# Minibinder variants against polyketide cyclase/dehydrase

Target, polyketide cyclase/dehydrase: MRFESSTQIDAPPARVFEVFSDVERWPEWTASVTSVERLDTGPLRVGSKARIRQPKLPAAVWEVTELVDGSHFIWVAKAPGVTTVGGHYVEASGDGSRAISRLDQNGPGGWLIGTLTKGLTNRYLTMETAGLKAQAESST

Starting binder: EPRERRKRELRRLIADLARRFKKAFADTDEDEERMTPGEVAANEAEAAIVHQQLMEAIAELASL

Predicted starting complex, target first:
């Protein structure tokens, strides 16, 4: 079962991806994430793991399976009966960027869990893309 | 048959957990406005617990 949110961001793709991939700072710009604990050190890369806590959801460990700097990263959380794939994409769009948060729920429970959590999942993806936009567009 | 009895038990459990999830899963501004911070935290914890139990029950059923 697939869910997706996207937004236009008035910032270069490299800046947007830098914000998106700095996963330990997500709680600073989206209320959909309570905490992120990196389980390894160094730059985010294939094999990096993070424990993520979100309101109303069980804590989960996510592992990066694909990362292309300036473009996208994908991470996967495996739970009993459900494998969740989180895609995070940035592309050039007009004078700025388009960012996409995508979530796929697979496995024997994927359809049932996806159906029961549909409203929450769509809300959290929207909060994620809106928060990313606000953060990436801010001057620091 | 113990396996078939367990499958029936799991289907009942899954149906019950799904009903409880829908009840506990009030994710609207209106519902949260009527709740104290303590009530919000308790509802979030209940939703997370039911979600975990649902995943576990589904996985067990699929293994039988």
């Amino acid at each position: 079962m697939r869910f997706e949110s996207s937004t236009q961001i008035d910032a270069p793709p490299a800046r947007v991806f830098e914000v998106f991939s700095d996963v330990e700072r997500w709680p600073e710009w989206t209320a959909s994430v309570t905490s992120v604990e990196r389980l390894d050190t160094g730059p985010l890369r294939v094999g990096s793991k993070a424990r993520i806590r979100q309101p109303k959801l069980p804590a989960a460990v996510w592992e990066v399976t694909e990362l292309v700097d300036g473009s996208h990263f994908i991470w996967v959380a495996k739970a009993p009966g459900v494998t969740t794939v989180g895609g995070h994409y940035v592309e050039a769009s007009g004078d700025g960027s388009r960012a996409i948060s995508r979530l796929d729920q697979n496995g024997p429970g994927g359809w049932l869990i996806g159906t029961l959590t549909k409203g929450l999942t769509n809300r959290y993806l929207t909060m994620e893309t809106a928060g990313l936009k606000a953060q990436a567009e801010s001057s620091t | 048959e113990p396996r078939e009895r367990r499958k029936r038990e799991l289907r009942r459990l899954i149906a019950d957990l799904a009903r409880r999830f829908k009840k506990a899963f009030a994710d609207t501004d209106e519902d949260e406005e009527r709740m104290t911070p303590g009530e919000v935290a308790a509802n979030e914890a209940e939703a997370a617990i039911v979600h975990q139990q649902l995943m576990e029950a589904i996985a067990e059923l699929a293994s039988l």

All structures and binding outcomes described here come from computation, and none from experiment.

## Step 1: A18W

The swap A18W, in helix 1 of the binder, makes the modelled interface deteriorate. The original alanine rests against target L116, whereas the tryptophan variant cannot be placed on the target with confidence. The indole may be too bulky for this site, though there is no reliable structure to show it. The starting binder remains the working design.

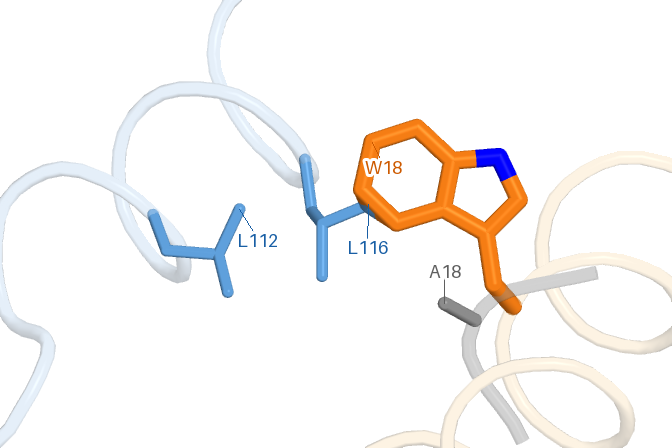
Binder swap A18W near target L112 and L116, with the old side chain in gray, the new one in orange and target residues in blue. Dashes in these pictures mark polar contacts in a single prediction; the description keeps to bonds found in a majority of the models.

## Step 2: D29K

With D29K in helix 2, the modelled interface is essentially unchanged. Binder D29 forms a salt bridge with target R123, while the lysine finds no lasting partner. Since even reversing the charge makes so little difference, that bridge probably contributes little. The swap is not kept.

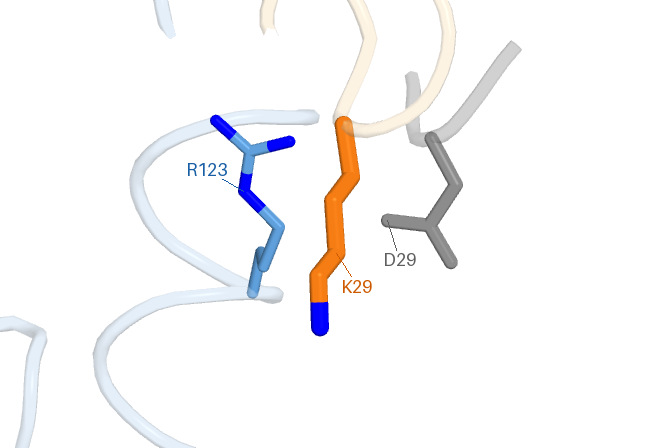
Binder swap D29K beside target R123.

## Step 3: F25L

The modelled interface improves when F25L is made in helix 1. The phenylalanine lies against target L120, and the leucine meets target K56 instead. Lysine has a nonpolar stem beneath its charged tip, and a smaller aliphatic side chain may fit beside it more easily than a rigid ring does. F25L enters the working design.

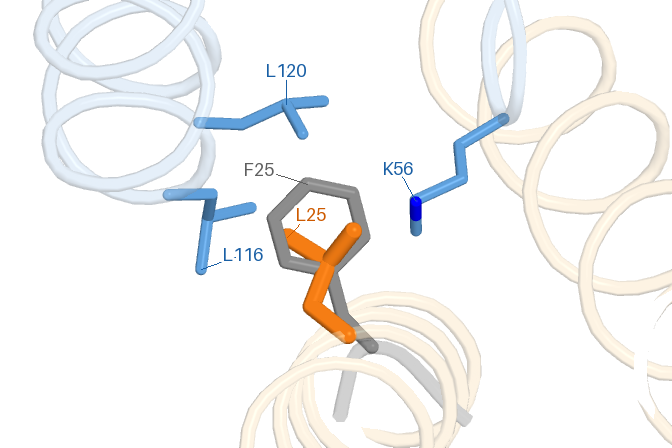
Binder swap F25L with target K56, L116 and L120.

## Step 4: A18L

A18L enlarges a helix 1 side chain, and the modelled interface deteriorates. Leucine touches target L116 just as alanine does, but contacts shift elsewhere. Binder H51 gains target I113, while binder L25 leaves target K56 and binder I58 leaves target G109 and I113. The added volume appears to change how the whole binder sits, and A18 stays.

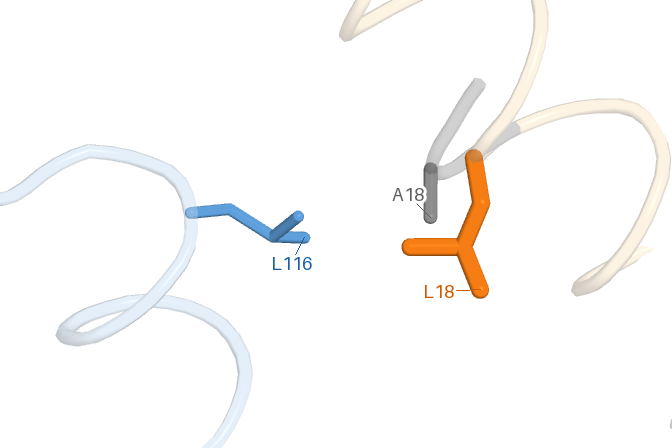
Binder swap A18L next to target L116.

## Step 5: A18W and L25M

When A18W and L25M are combined in helix 1, the modelled interface deteriorates. Binder W18 retains the contact with target L116, and M25 reaches target L120 as well as K56. Those contacts do not explain the decline. The tryptophan is a plausible cause given step 1, but the methionine's effect is not isolated. Neither swap is retained.

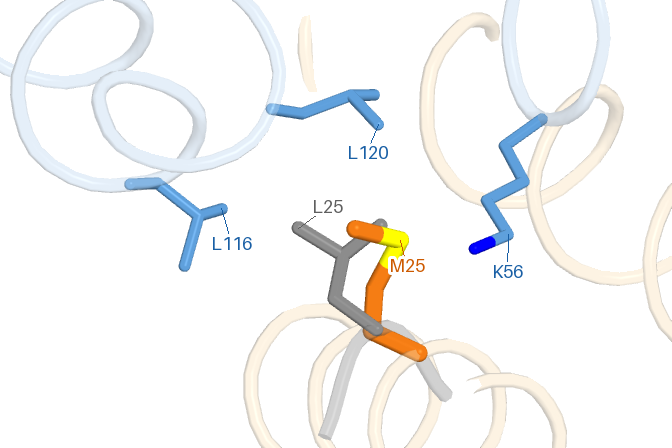
Binder swap L25M among target K56, L116 and L120.

## Step 6: D29P and I49E

Pairing D29P in helix 2 with I49E in helix 3 improves the modelled interface. Binder P29 lies against target R123 in place of the salt bridge, and position 49 has no consistent target contact before or after. Elsewhere, binder L25 gains target T117. Target K56 loses its contact with binder T28 but acquires a backbone hydrogen bond with binder D27 and a salt bridge with binder E32.

Proline restricts the backbone and may settle the neighbouring loop, while glutamate may suit a position away from the target better than isoleucine. The two effects cannot be separated, and both swaps join the working design.

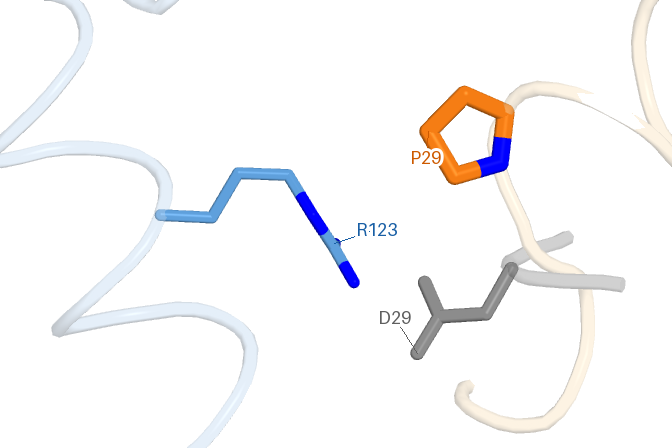
Binder swap D29P at target R123, with the old binder laid onto the new pose.

## Step 7: L25I and H51W

The modelled interface deteriorates sharply with L25I in helix 1 and H51W in helix 3. Binder I25 keeps target K56 but gives up T117. Binder W51 adds target L57 and T117 to the histidine's partners, P58 and I113. Meanwhile, the backbone hydrogen bond between binder D27 and target K56 disappears, and binder M55 and E56 part from target P80. The larger ring may make room for itself at the expense of other contacts, although the β-branched isoleucine could also contribute. Both swaps are dropped.

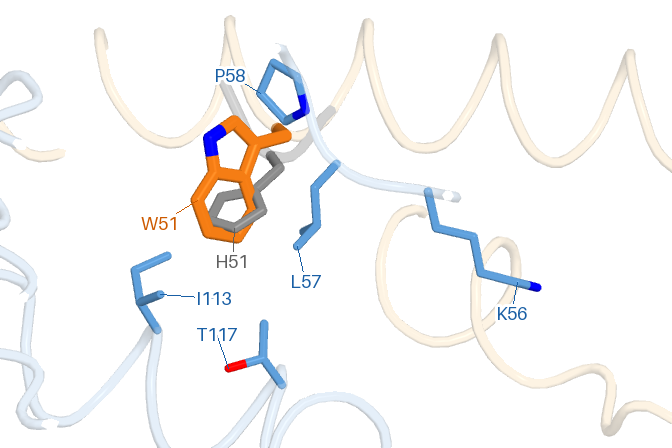
Binder swap H51W with target K56, L57, P58, I113 and T117.

## Step 8: I58R

After I58R in helix 3, the modelled interface deteriorates. The isoleucine covers target P108, G109 and I113. Arginine hydrogen-bonds to the backbone of target P108 and touches G109 and L112, but no longer I113. Binder D27, P29 and M55 also lose their respective contacts with target K56, R123 and P80. A new hydrogen bond seems poor compensation for putting a charge on this nonpolar patch, and the working design keeps I58.

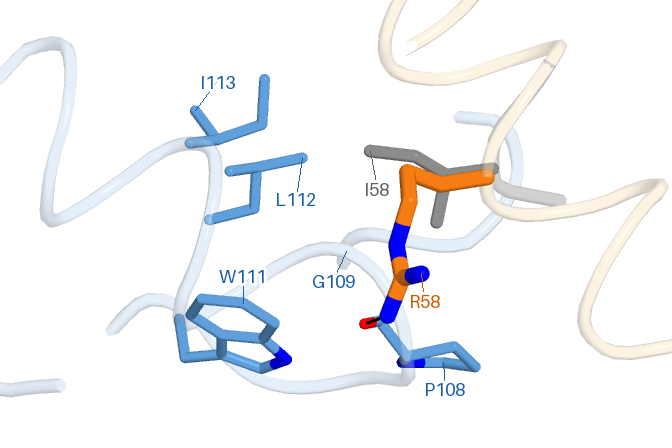
Binder swap I58R near target P108, G109, W111, L112 and I113.

## Step 9: A59G

A59G removes a methyl group from helix 3, and the modelled interface improves. Alanine sits against target P80, whereas glycine only grazes P80 and G81. Binder M55 and E56 also lose target P80, and binder D27 loses its backbone hydrogen bond to target K56. These losses do not account for the gain, though the helix may benefit from more clearance beside the target loop. G59 is carried forward.

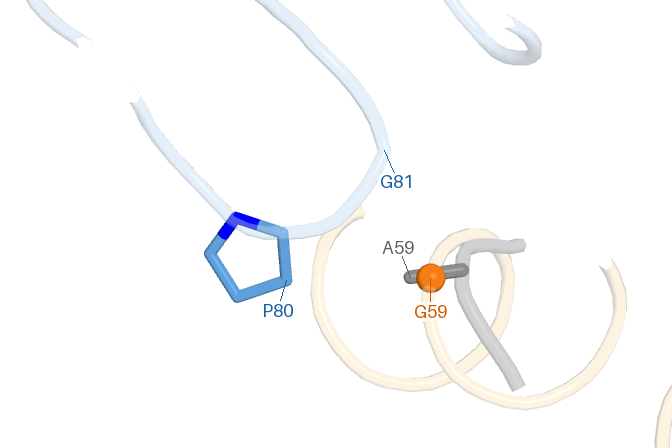
Binder swap A59G opposite target P80 and G81.

## Step 10: A47Q and A48L

Together, the helix 3 swaps A47Q and A48L cause a large deterioration of the modelled interface. Binder Q47 stays on target K56, and L48 extends from target L57 to P58. Binder I58 gains target G81, but binder L25, E44 and M55 separate from target K56, P55 and V82, respectively. The alanines probably allow a close approach to the target's P55–P58 loop, which one or both longer side chains obstruct. The pair is discarded.

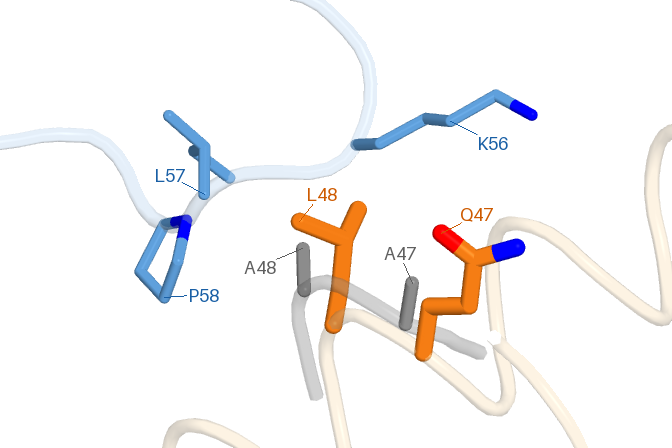
Binder swaps A47Q and A48L along target K56, L57 and P58.

## Step 11: A47Y

The single swap A47Y makes the modelled interface deteriorate severely. Tyrosine touches target K56, as alanine does, and the only contact lost is between binder P29 and target R123. So modest a change does not explain the size of the effect. Crowding between helix 3 and the target loop is possible and would agree with step 10. Alanine remains at position 47.

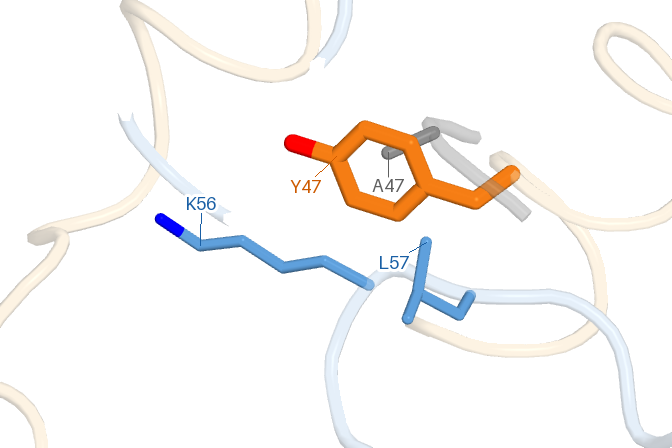
Binder swap A47Y beside target K56 and L57.

## Step 12: A48F

With A48F, at the next position in helix 3, the modelled interface deteriorates markedly. The side chain changes partner from target L57 to P58. Binder E44 loses target P55, P29 loses target R123, and A18 gains target L116. Binder L25 trades its packing against target K56 for a backbone hydrogen bond. Such scattered changes suggest that the binder shifts to accommodate the ring. The swap is set aside.

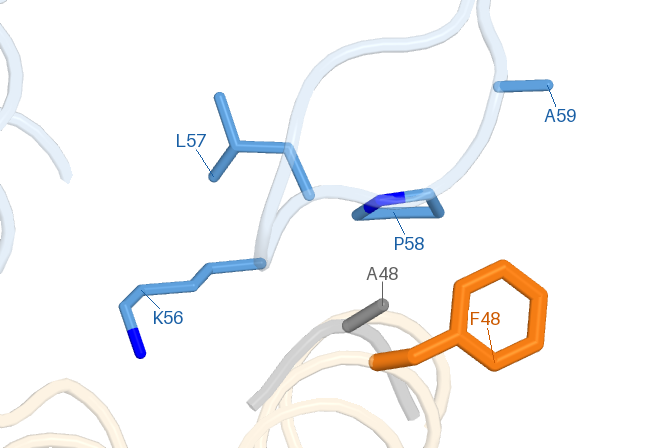
Binder swap A48F with target K56, L57, P58 and A59.

## Step 13: H51W

Made on its own in helix 3, H51W brings a steep deterioration of the modelled interface. Tryptophan again reaches target L57 and T117 in addition to P58 and I113, while binder A48 moves from target L57 to P58 and binder L25 loses target T117. Binder P29 also leaves target R123, although binder A18 and I58 gain target L116 and G81, respectively. The indole seems to displace neighbours from surface they already cover, which could also explain much of step 7. H51 stays.

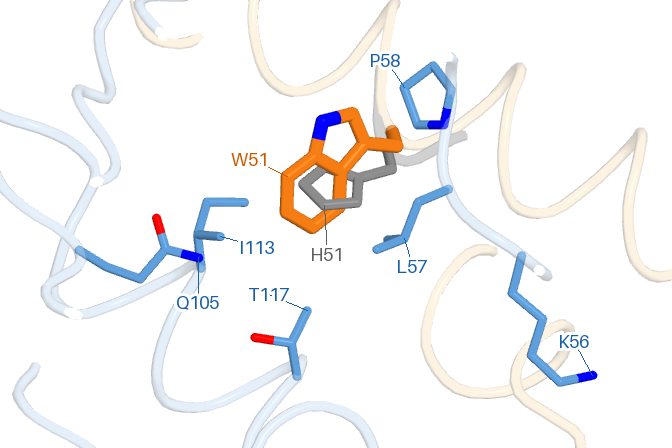
Binder swap H51W among target K56, L57, P58, Q105, I113 and T117.

## Step 14: A47Q and H51V

Under A47Q and H51V, both in helix 3, the modelled interface deteriorates greatly. Binder Q47 maintains the contact with target K56, but V51 touches only target P58 and no longer spans to I113. Binder L25 loses target K56 and T117, and P29 loses target R123. New contacts join binder A18 to target L116 and binder A48 to target P58. Valine may be too short, glutamine too long, or both. The working design takes neither.

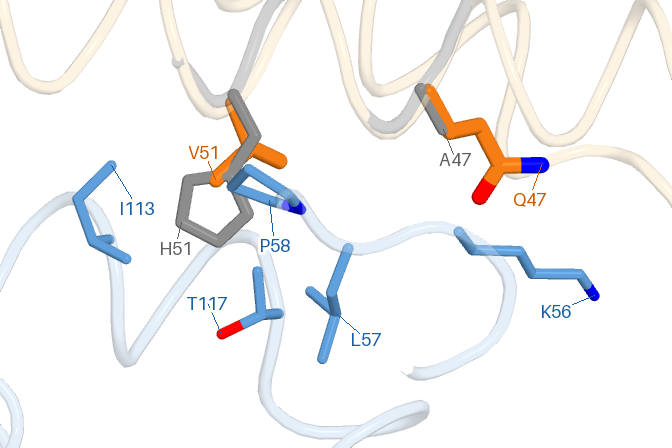
Binder swaps A47Q and H51V near target K56, L57, P58, I113 and T117.

## Step 15: E32D

E32D shortens an acidic side chain in helix 2, and the modelled interface deteriorates. Glutamate forms a salt bridge with target K56, whereas aspartate holds no stable contact, and binder L25 also loses target T117. Because the charge is the same, the likely cause is the reach lost with one methylene group. E32 is retained.

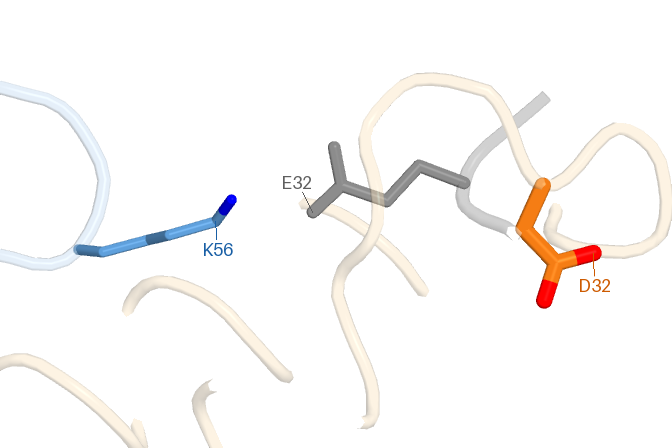
Binder swap E32D next to target K56.

## Step 16: M55Q

The modelled interface holds about level after M55Q in helix 3. Methionine nestles against target A79, V82 and I113, while glutamine only brushes target P58 and the stretch from A79 to V82. The lighter packing has little apparent cost, so the site may tolerate a polar side chain of similar length. The working design continues with M55.

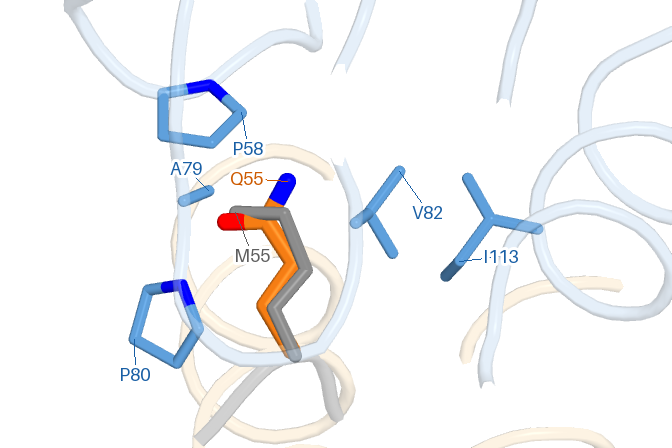
Binder swap M55Q with target P58, A79, P80, V82 and I113.

## Step 17: A18S and D27V

A18S in helix 1 and D27V in the following loop together improve the modelled interface. Binder S18 settles against target L116, which alanine only skims at this stage. Binder V27 makes a backbone hydrogen bond to target K56, where aspartate has just a glancing contact. Serine adds little bulk, and valine may favor a loop shape that presents the backbone to the target. Neither can be credited separately, and both are adopted.

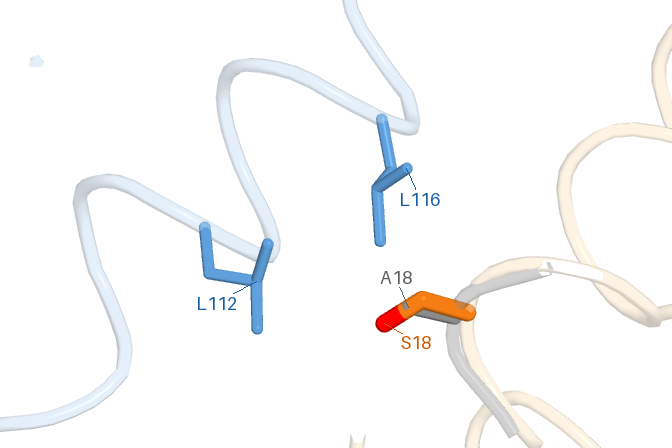
Binder swap A18S near target L112 and L116.

## Step 18: L25F

When L25F restores the starting residue in helix 1, the modelled interface deteriorates strongly. Phenylalanine keeps target K56 but exchanges T117 for L120, and binder A48 gains target P58. As in step 3, leucine is preferred, probably because it fits beside target K56 while the larger ring must extend toward L120. L25 stays in place.

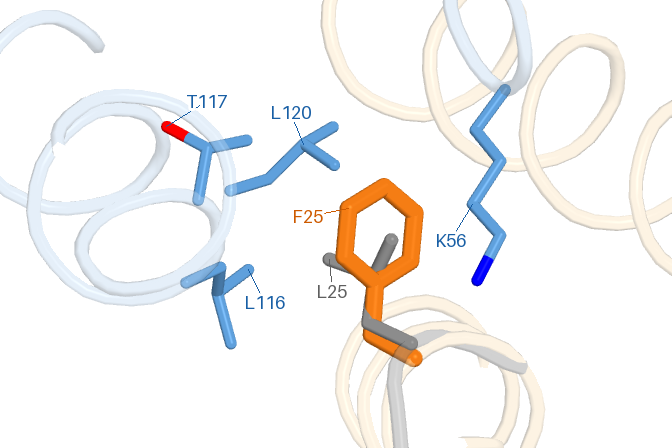
Binder swap L25F among target K56, L116, T117 and L120.

## Step 19: F21L

F21L, also in helix 1, improves the modelled interface. Phenylalanine contacts target L116 and T117, and leucine keeps only L116, so the contacts alone do not explain the gain. A smaller hydrophobic side chain may let the binder helix lie more comfortably along the target helix. The swap is kept.

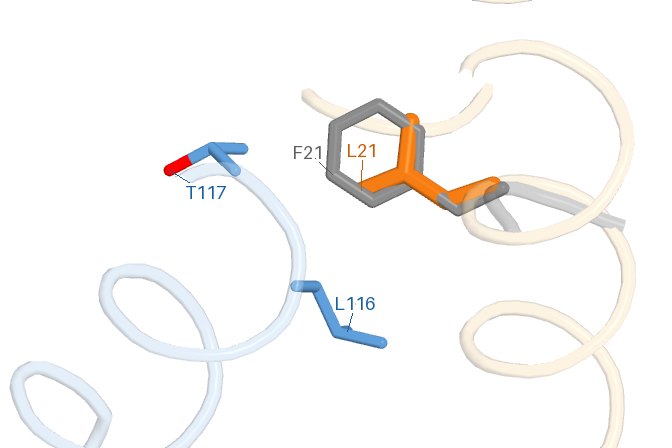
Binder swap F21L beside target L116 and T117.

## The combined design: A18S, F21L, F25L, D27V, D29P, I49E and A59G

The working design after step 19 is the best of the series. Its modelled interface is greatly improved over that of the starting binder and is predicted with confidence.

Final binder: EPRERRKRELRRLIADLSRRLKKALAVTPEDEERMTPGEVAANEAEAAEVHQQLMEAIGELASL

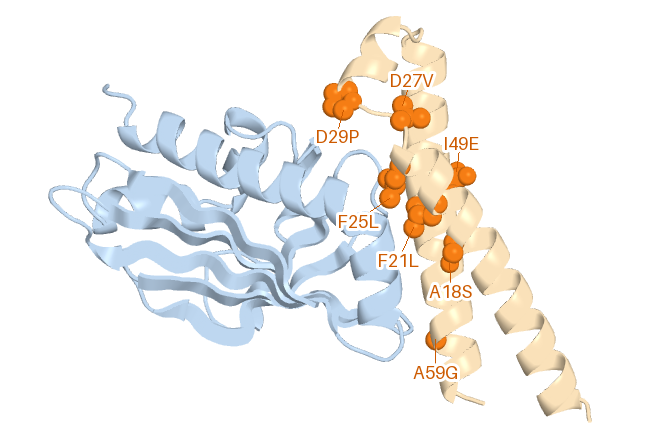
The whole final complex, with the target in pale blue, the binder in pale orange and side chains that differ from the start as orange spheres.

## What this target wants from a binder

Along the target helix bearing I113, L116 and T117, the predictions favor compact, mostly aliphatic side chains. Leucine outranks phenylalanine at binder positions 21 and 25, and position 18 suits a small residue such as alanine or serine over leucine or tryptophan. Binder L54, I58 and A62 cover the patch around target P108 and I113. Of these, only position 58 is varied, and there isoleucine outranks arginine.

At the target's P55–P58 loop, the favored designs surround K56 with packing from binder L25, E44 and A47, a backbone hydrogen bond from position 27 and a salt bridge from E32, which seems to need glutamate's full length. Alanine is preferred at binder positions 47 and 48. At position 51, histidine spans target P58 and I113 without tryptophan's bulk.

Opposite target P80, glycine is favored over alanine at binder position 59, while position 55 accepts methionine or glutamine. The salt bridge to target R123 appears dispensable. Binder P29 and E49 are supported only as a pair, as are S18 and V27.

The predictions argue most strongly against large aromatic side chains at binder positions 25, 47, 48 and 51. On this target, a side chain that touches more residues often costs contacts elsewhere, and predicted binding tends to be better with smaller residues that leave room for their neighbours.